Substitutions in an antibody Fv modelled against ribosomal protein eL18

The binder covered a mostly helical, highly charged surface near the N terminus of large ribosomal subunit protein eL18 from Candidatus Thermoplasmatota. All structures and binding changes were computed, and none was checked by experiment.

Target: MKKSNPQITELIDYLYESAEKHGADIWKAVAKKLEKPSRNWAEVNVEKIAKHLNEGETALVTGKVLGDGIASKMEVAAINFSEQARKKIEEAGGKCYSLREIVDKNPKGKGIRIIGG

Starting Fv: VH: EVQLQESGPSLVKPSQTLSLTCSVTGDINNLEKYSWIRKFPGNKLEYMGYIYSDGTTYYHPSLKSRISITRDTSKNQYYLQLNSVTTEDTATYYCASYGDYVWGAGTTVTVSS VL: DIVLTQSPATLSVTPGDSVSLSCRASQSIENFLHWYQQKSHESPRLLIKYAKRLVSGIPSRFSGSGSGTDFTLSINSVETEDFGMYFCQQRYQKPPTFGGGTKLEIK

Here is the predicted structure of the unmutated complex.
């Protein structure tokens, strides 16, 4: 198994610790997905997120959000956002979060939907 | 680099309260969790509990009625209090931090009349 | 409580030998298994986290494998500084628990 970038391994450790601290199994699930090689991480366009996200939910992408298609007013957490993706989400009145930020904001993971590629 | 050092009495009488201090020095940035673990004669390890920097605690169910773990953030010290001890509490006590990556040297406590 | 059974209790080897230490869980703990080393008169030291992730600064001769219920710590070409006690720990569910340990000693 390939050694990950230190920033990523620190994030994975933070997710596991947060799952234990808050009794929130979603952070364990996210961490496990990030242990895959980064080339196998999700890449998801804003339109797919908009189609799959229920009202009141926050989307979590274990990878990168891309800007193809039409975004909606939605809150999205991911490893990274393309410039186009961030612009479309913010212009639609939504918000982009890092994974660290969404864990801090929503420690129990209520209303978070993991969306894959 | 982070260092932990346990201190307290080496001998406690039954029915008394065992009080130990964990002093933390070094680069303590990003430390969130401080644990107490004890090792009984015969090398059996027991996870006693922990405290997070925000005050969240966890106690082993068998100890919950008589254990308290507290923190003084201004001193970077963490405290274990174990009430109503018996000879079965004789053990080496360790504190640990940094997700249990770093342990102190341990302090041996004997409970005897 | 989740019980961790380590075997063998004692493993006598000559420096240069390769060894494997076993840890078996009473139920699936996925990959939430950690390995510690404790040498005489020293603090425990974390070697492997999450079954397979080598901790920074630990020699590459140490490796971990397994998932679910059966886990192995491997030491390729044991060095004299490797003798001591080895414990596995699960943090899958509370309370966290430890195995009974394996003593690695010189033959």

Numbering is sequential along each chain; binder residues are marked VH or VL, and unmarked residues are the target's. The starting Fv formed salt bridges with Asp13, Glu17, Glu20, Lys21 and Lys32, and set aromatic rings against Tyr16, Lys21 and Lys28. Each variant was compared with the parent, the best design up to that point.

Phenylalanine in place of VH Thr56 (CDR-H2), with leucine in place of VL Phe32 (CDR-L1), was predicted to boost binding. The threonine had only grazed Lys21, whereas the ring rested against it, as suits lysine's hydrocarbon stem. The leucine still touched Tyr16 and Lys28. Their separate contributions were unresolved, and both were kept.

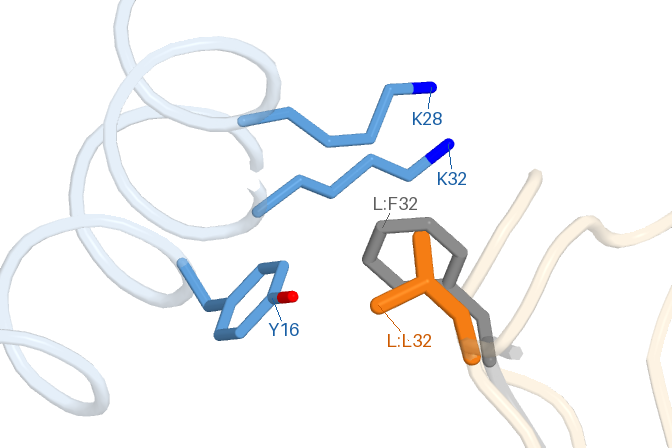
Leucine in place of VL Phe32 near Tyr16, Lys28 and Lys32, with the old side chain gray, the new one orange and target residues blue. The close-ups each come from a single predicted structure, whose polar contacts are dashed; only those that persist from model to model count as bonds in the text.

Arginine in place of VH Glu32 (CDR-H1) was expected to enhance affinity and was retained. The glutamate had scarcely reached Tyr14; arginine lay against that ring and formed a salt bridge with Glu17, which VH Lys33 released. Matching the local negative charge apparently outweighed the nearness of positively charged Arg100.

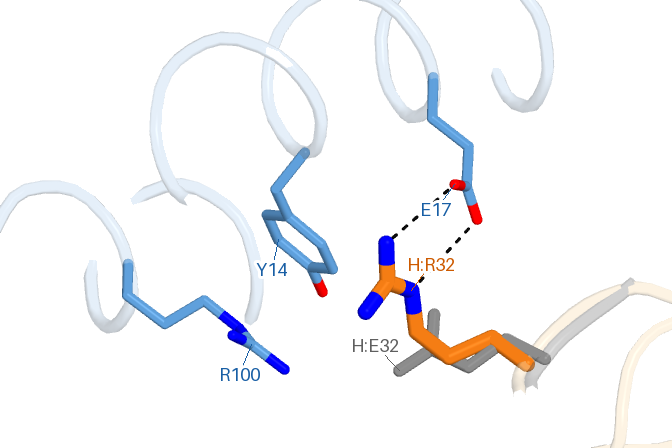
Arginine in place of VH Glu32, with Tyr14, Glu17 and Arg100.

A variant with arginine in place of VH Tyr50, threonine in place of VH Tyr52 and phenylalanine in place of VL Leu32 ranked far lower. It could not be placed reliably on the target. The CDR-H2 tyrosines had hydrogen-bonded to Glu20 and Glu17, respectively, and removing both rings may have mattered more than restoring the starting phenylalanine.

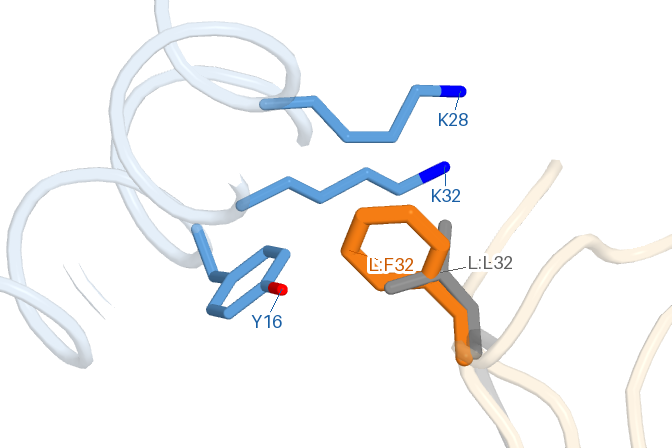
Phenylalanine in place of VL Leu32, overlaid on the parent's pose, with Tyr16, Lys28 and Lys32.

Tyrosine in place of VL Arg53 (CDR-L2) was predicted to diminish binding sharply. Salt bridges with Asp13 and Glu35 gave way to packing against Met1, Lys2 and Lys3. A neutral ring seemed a poor replacement for a positive charge between these carboxylates.

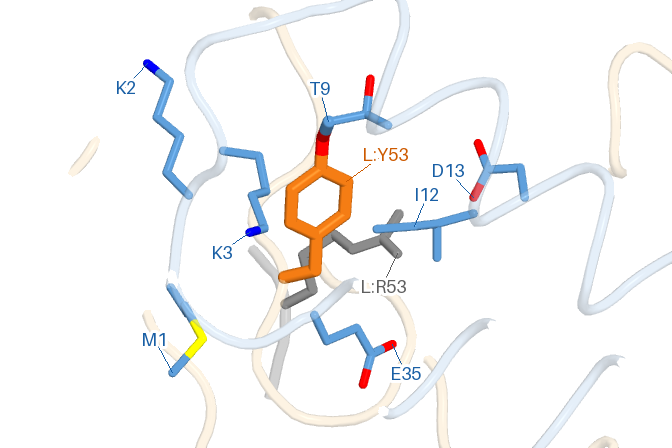
Tyrosine in place of VL Arg53, with Asp13, Glu35 and the target's N-terminal residues.

Combining lysine in place of VL Leu54, tyrosine in place of VL Arg91 and valine in place of VL Lys94 was strongly disfavored by the calculation. No dependable binding pose emerged. The leucine had merely brushed Met1, but both basic CDR-L3 residues had engaged Glu20, making their removal the likelier cause.

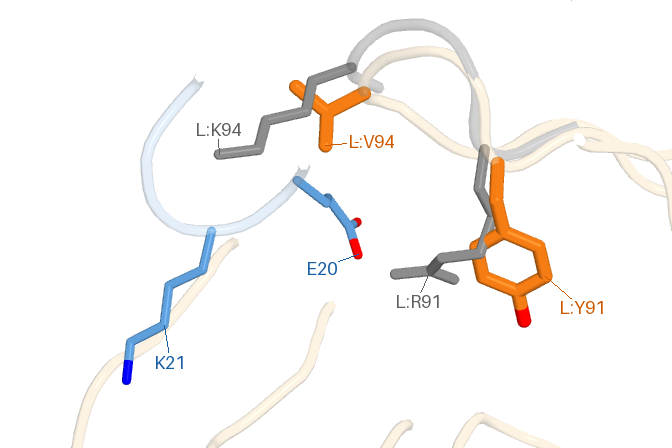
Valine in place of VL Lys94 and tyrosine in place of VL Arg91, with Glu20 and Lys21.

Glutamate in place of VH Asp54 (CDR-H2) was predicted to be deleterious. The salt bridge with Lys21 survived, but VH Arg32 ceded Glu17 to VH Lys33, and VH Tyr50 lost its hydrogen bond to Glu20. The extra methylene may have shifted the surrounding interface.

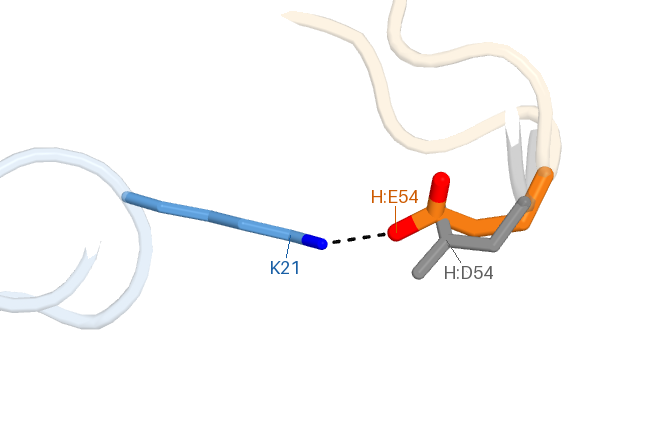
Glutamate in place of VH Asp54, with Lys21.

Asparagine in place of VL Tyr92 (CDR-L3) ranked higher and joined the parent. The tyrosine had made only marginal contact with Lys28, whereas asparagine hydrogen-bonded to it. A compact amide was probably better placed to meet the lysine's amino group.

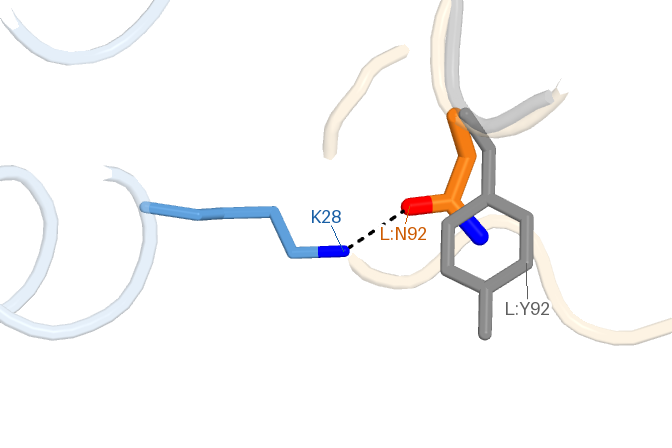
Asparagine in place of VL Tyr92, with Lys28.

Asparagine in place of VL Arg91 was expected to reduce affinity. Short and uncharged, it hardly reached Glu20, the arginine's salt-bridge partner. VH Lys33 paired with Glu20 instead, but VH Tyr50 and VL Lys94 lost their hydrogen bonds to that residue.

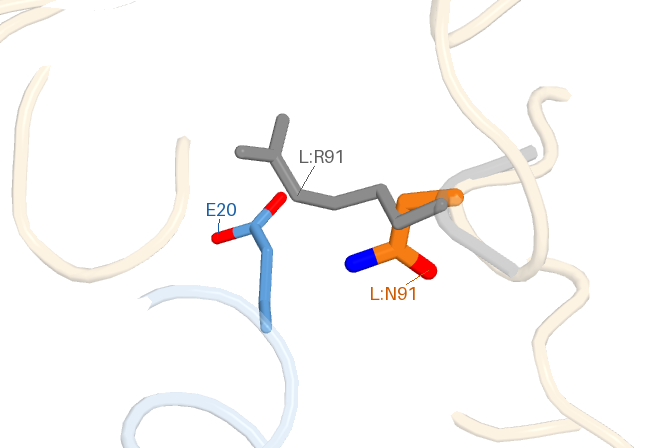
Asparagine in place of VL Arg91, with Glu20.

Tryptophan in place of VH Tyr52, together with glycine in place of VH Asp54, was predicted to be highly deleterious. The position of the Fv became uncertain. Glycine removed the carboxylate that had paired with Lys21, and tryptophan lacked the hydroxyl that had bonded to Glu17; this variant could not separate the effects.

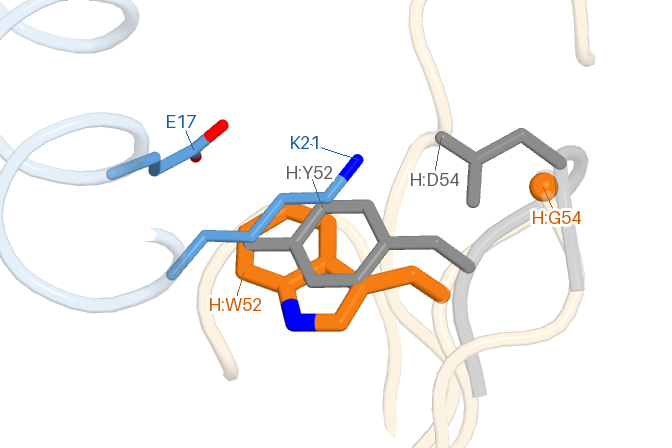
Tryptophan in place of VH Tyr52 and glycine in place of VH Asp54, with Glu17 and Lys21.

Valine in place of VL Tyr50, arginine in place of VL Lys52 and alanine in place of VL Lys94 were together predicted to be neutral, and were not adopted. Valine preserved the packing on Tyr16. Arginine formed a backbone-to-backbone hydrogen bond with Met1, previously only skimmed, while alanine gave up Glu20. Gains and losses may have cancelled.

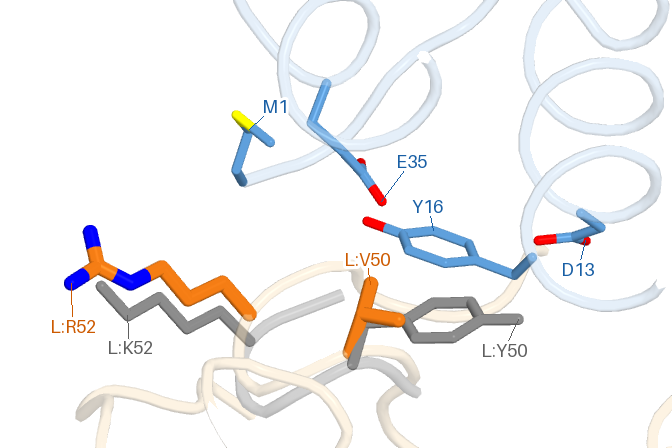
Valine in place of VL Tyr50 and arginine in place of VL Lys52, with Met1, Asp13, Tyr16 and Glu35.

With tyrosine in place of VH Lys33 and asparagine in place of VL Lys94, the Fv ranked lower. The ring made fuller contact with Glu17, but asparagine lost the lysine's packing and backbone hydrogen bond at Glu20, and VH Tyr50 also lost its hydrogen bond there. Removing two positive charges beside these glutamates was a plausible cost.

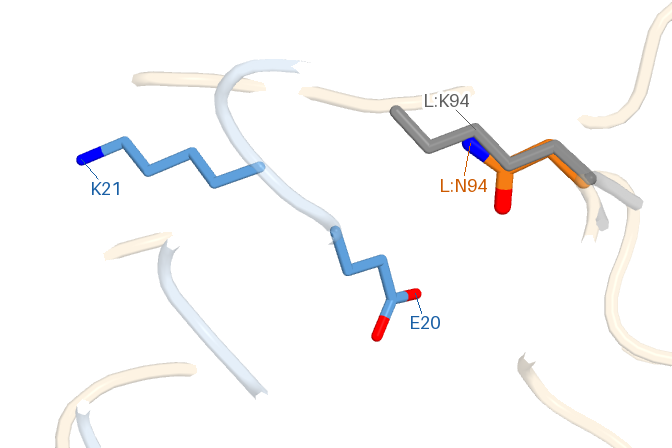
Asparagine in place of VL Lys94, with Glu20 and Lys21.

Lysine in place of VH Arg32, tryptophan in place of VL Tyr50 and serine in place of VL Arg91 were expected to reduce affinity greatly. Tryptophan stayed against Tyr16, but neither lysine nor serine held a stable contact. VH Lys33 took over the salt bridges with Glu17 and Glu20, apparently without making up for the arginines.

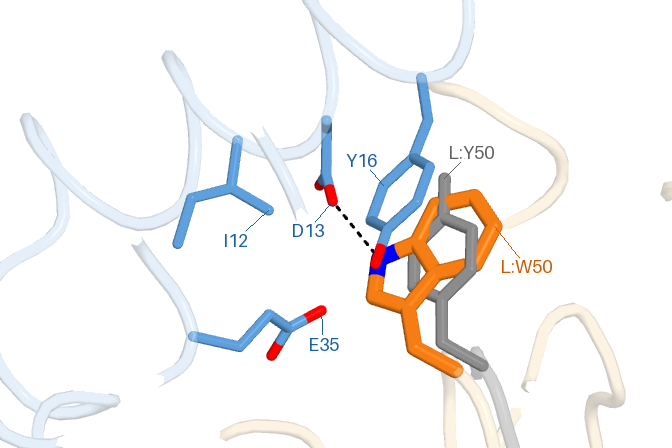
Tryptophan in place of VL Tyr50, with Ile12, Asp13, Tyr16 and Glu35.

Introducing histidine in place of VL Asn31, arginine in place of VL Leu32 and aspartate in place of VL Arg91 was predicted to diminish binding severely. The calculation did not settle on a pose. In the parent's geometry, arginine would have faced Lys28 and aspartate would have faced Glu20, suggesting repulsion at both sites.

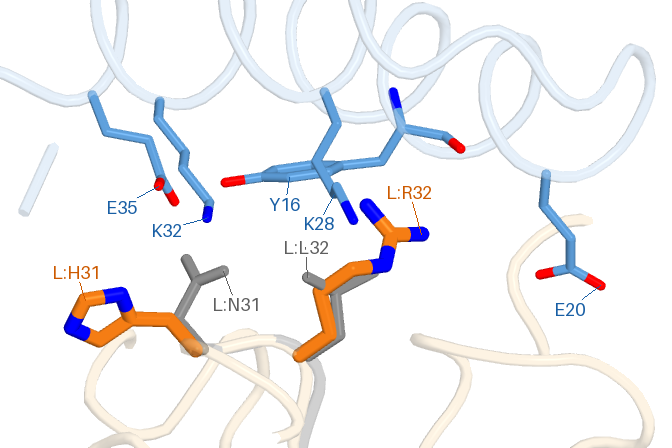
Histidine in place of VL Asn31 and arginine in place of VL Leu32, overlaid on the parent's pose, with Tyr16, Glu20, Lys28, Lys32 and Glu35.

A variant carrying tryptophan in place of VH Tyr52 and histidine in place of both VL Asn31 and VL Arg91 was disfavored by the calculation. VL His31 kept hydrogen bonds to Tyr16 and Glu35 and added packing. However, tryptophan dropped the hydrogen bond to Glu17, VL His91 offered Glu20 a hydrogen bond rather than a salt bridge, and VL Arg53 released Glu35. The lost charge pairs may have dominated.

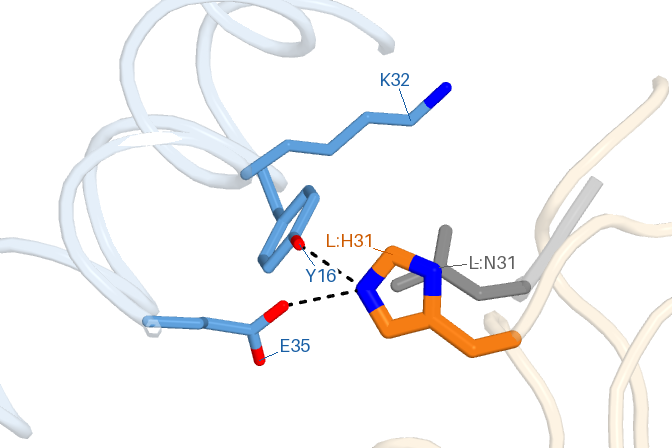
Histidine in place of VL Asn31, with Tyr16, Lys32 and Glu35.

Tyrosine in place of VH Phe56 ranked about level with the parent, which was kept. The ring still lay against Lys21, and the new hydrogen bond to that residue's backbone brought no evident advantage.

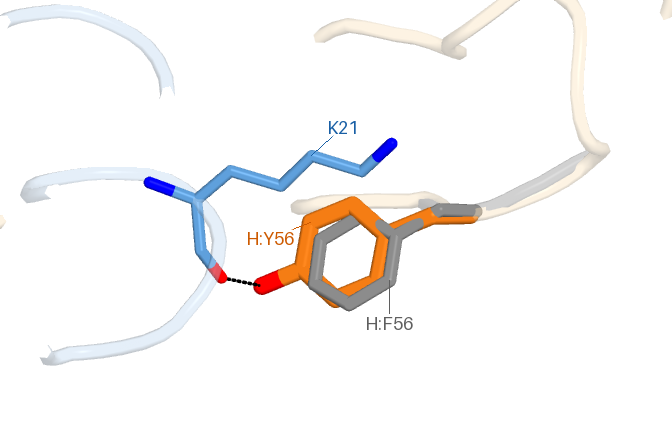
Tyrosine in place of VH Phe56, with Lys21.

Isoleucine in place of VL Arg91 was predicted to diminish binding. The nonpolar side chain made no lasting contact, and VL Lys94 switched from the backbone of Glu20 to its carboxylate. As with asparagine, a neighboring lysine seemed unable to replace the arginine.

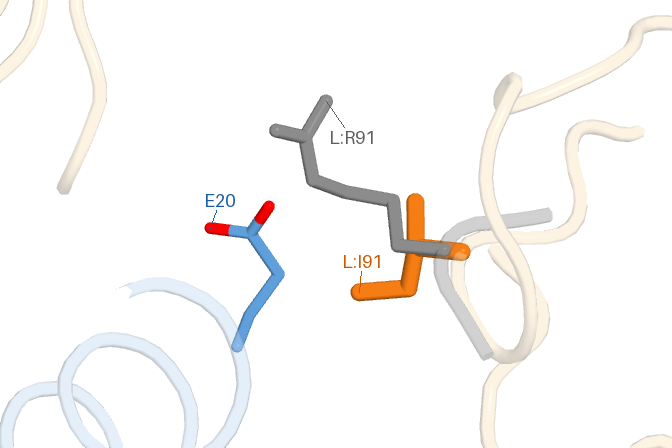
Isoleucine in place of VL Arg91, with Glu20.

Tryptophan in place of VH Tyr52, histidine in place of VH Tyr98 and lysine in place of VL Gln93 were jointly favored by the calculation, and all were kept. Tryptophan covered Glu17 and Lys21 without the former hydrogen bond. The other two positions, in CDR-H3 and CDR-L3, had no persistent target contact before or after. Meanwhile, VH Arg32 gained a salt bridge with Glu10 and moved clear of Arg100. This may explain the gain, but no single substitution could be credited.

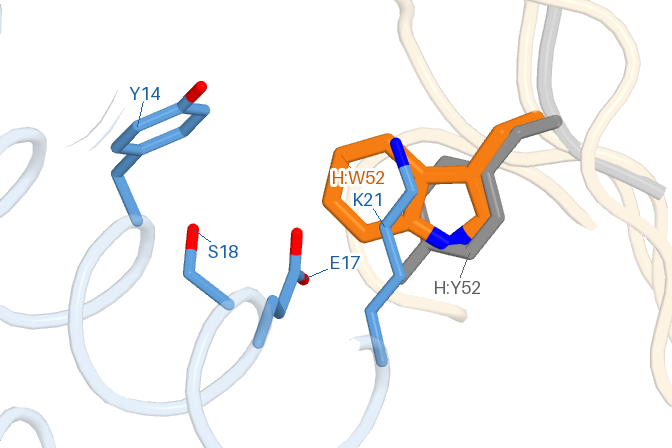
Tryptophan in place of VH Tyr52, with Tyr14, Glu17, Ser18 and Lys21.

Lysine in place of VH Arg32, isoleucine in place of VH Tyr34 and serine in place of VL Lys52 were predicted to be deleterious in combination. The new lysine still touched Tyr14, but lost the salt bridges with Glu10 and Glu17 and approached Arg100. The other replaced residues had little or no target contact, so arginine's broad guanidinium group was probably the main loss.

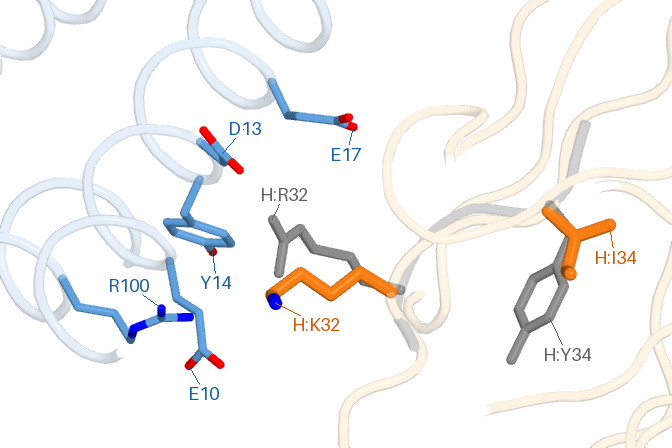
Lysine in place of VH Arg32 and isoleucine in place of VH Tyr34, with Glu10, Asp13, Tyr14, Glu17 and Arg100.

The best design carried VH Arg32, Trp52, Phe56 and His98 and VL Leu32, Asn92 and Lys93. It ranked far higher than the starting Fv, and its interface was modelled with confidence.

Final Fv: VH: EVQLQESGPSLVKPSQTLSLTCSVTGDINNLRKYSWIRKFPGNKLEYMGYIWSDGFTYYHPSLKSRISITRDTSKNQYYLQLNSVTTEDTATYYCASHGDYVWGAGTTVTVSS VL: DIVLTQSPATLSVTPGDSVSLSCRASQSIENLLHWYQQKSHESPRLLIKYAKRLVSGIPSRFSGSGSGTDFTLSINSVETEDFGMYFCQQRNKKPPTFGGGTKLEIK

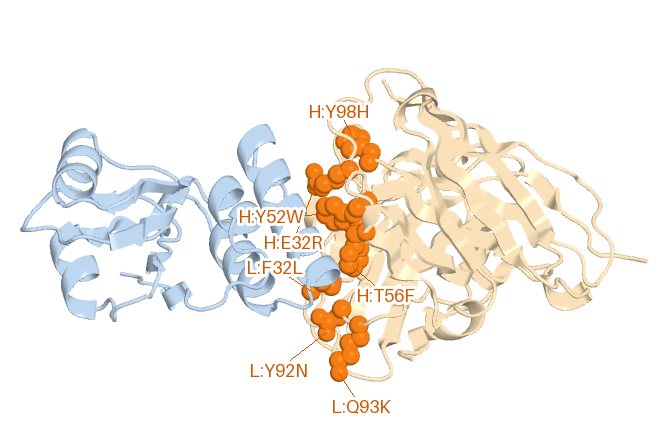
The final complex, with the target pale blue, the binder pale orange and side chains that differ from the start as orange spheres.

Overall, the predictions favored arginines against the target's acidic residues: VH Arg32 at Glu10 and Glu17, VL Arg53 at Asp13 and Glu35, and VL Arg91 at Glu20. The target's lysines were best served by polar partners alongside nonpolar packing. Lys21 took the short carboxylate of VH Asp54 and aromatic rings at VH 52 and 56, while Lys28 took the amide of VL Asn92 beside VL Leu32. Packing on Tyr16 from VL 50 persisted with varied side chains.

The calculations argued against replacing any of those three arginines or lengthening VH Asp54. Less certainly, because these changes came in combinations, they also disfavored stripping the rings from VH 50 and 52 and setting like charges against Glu20 or Lys28.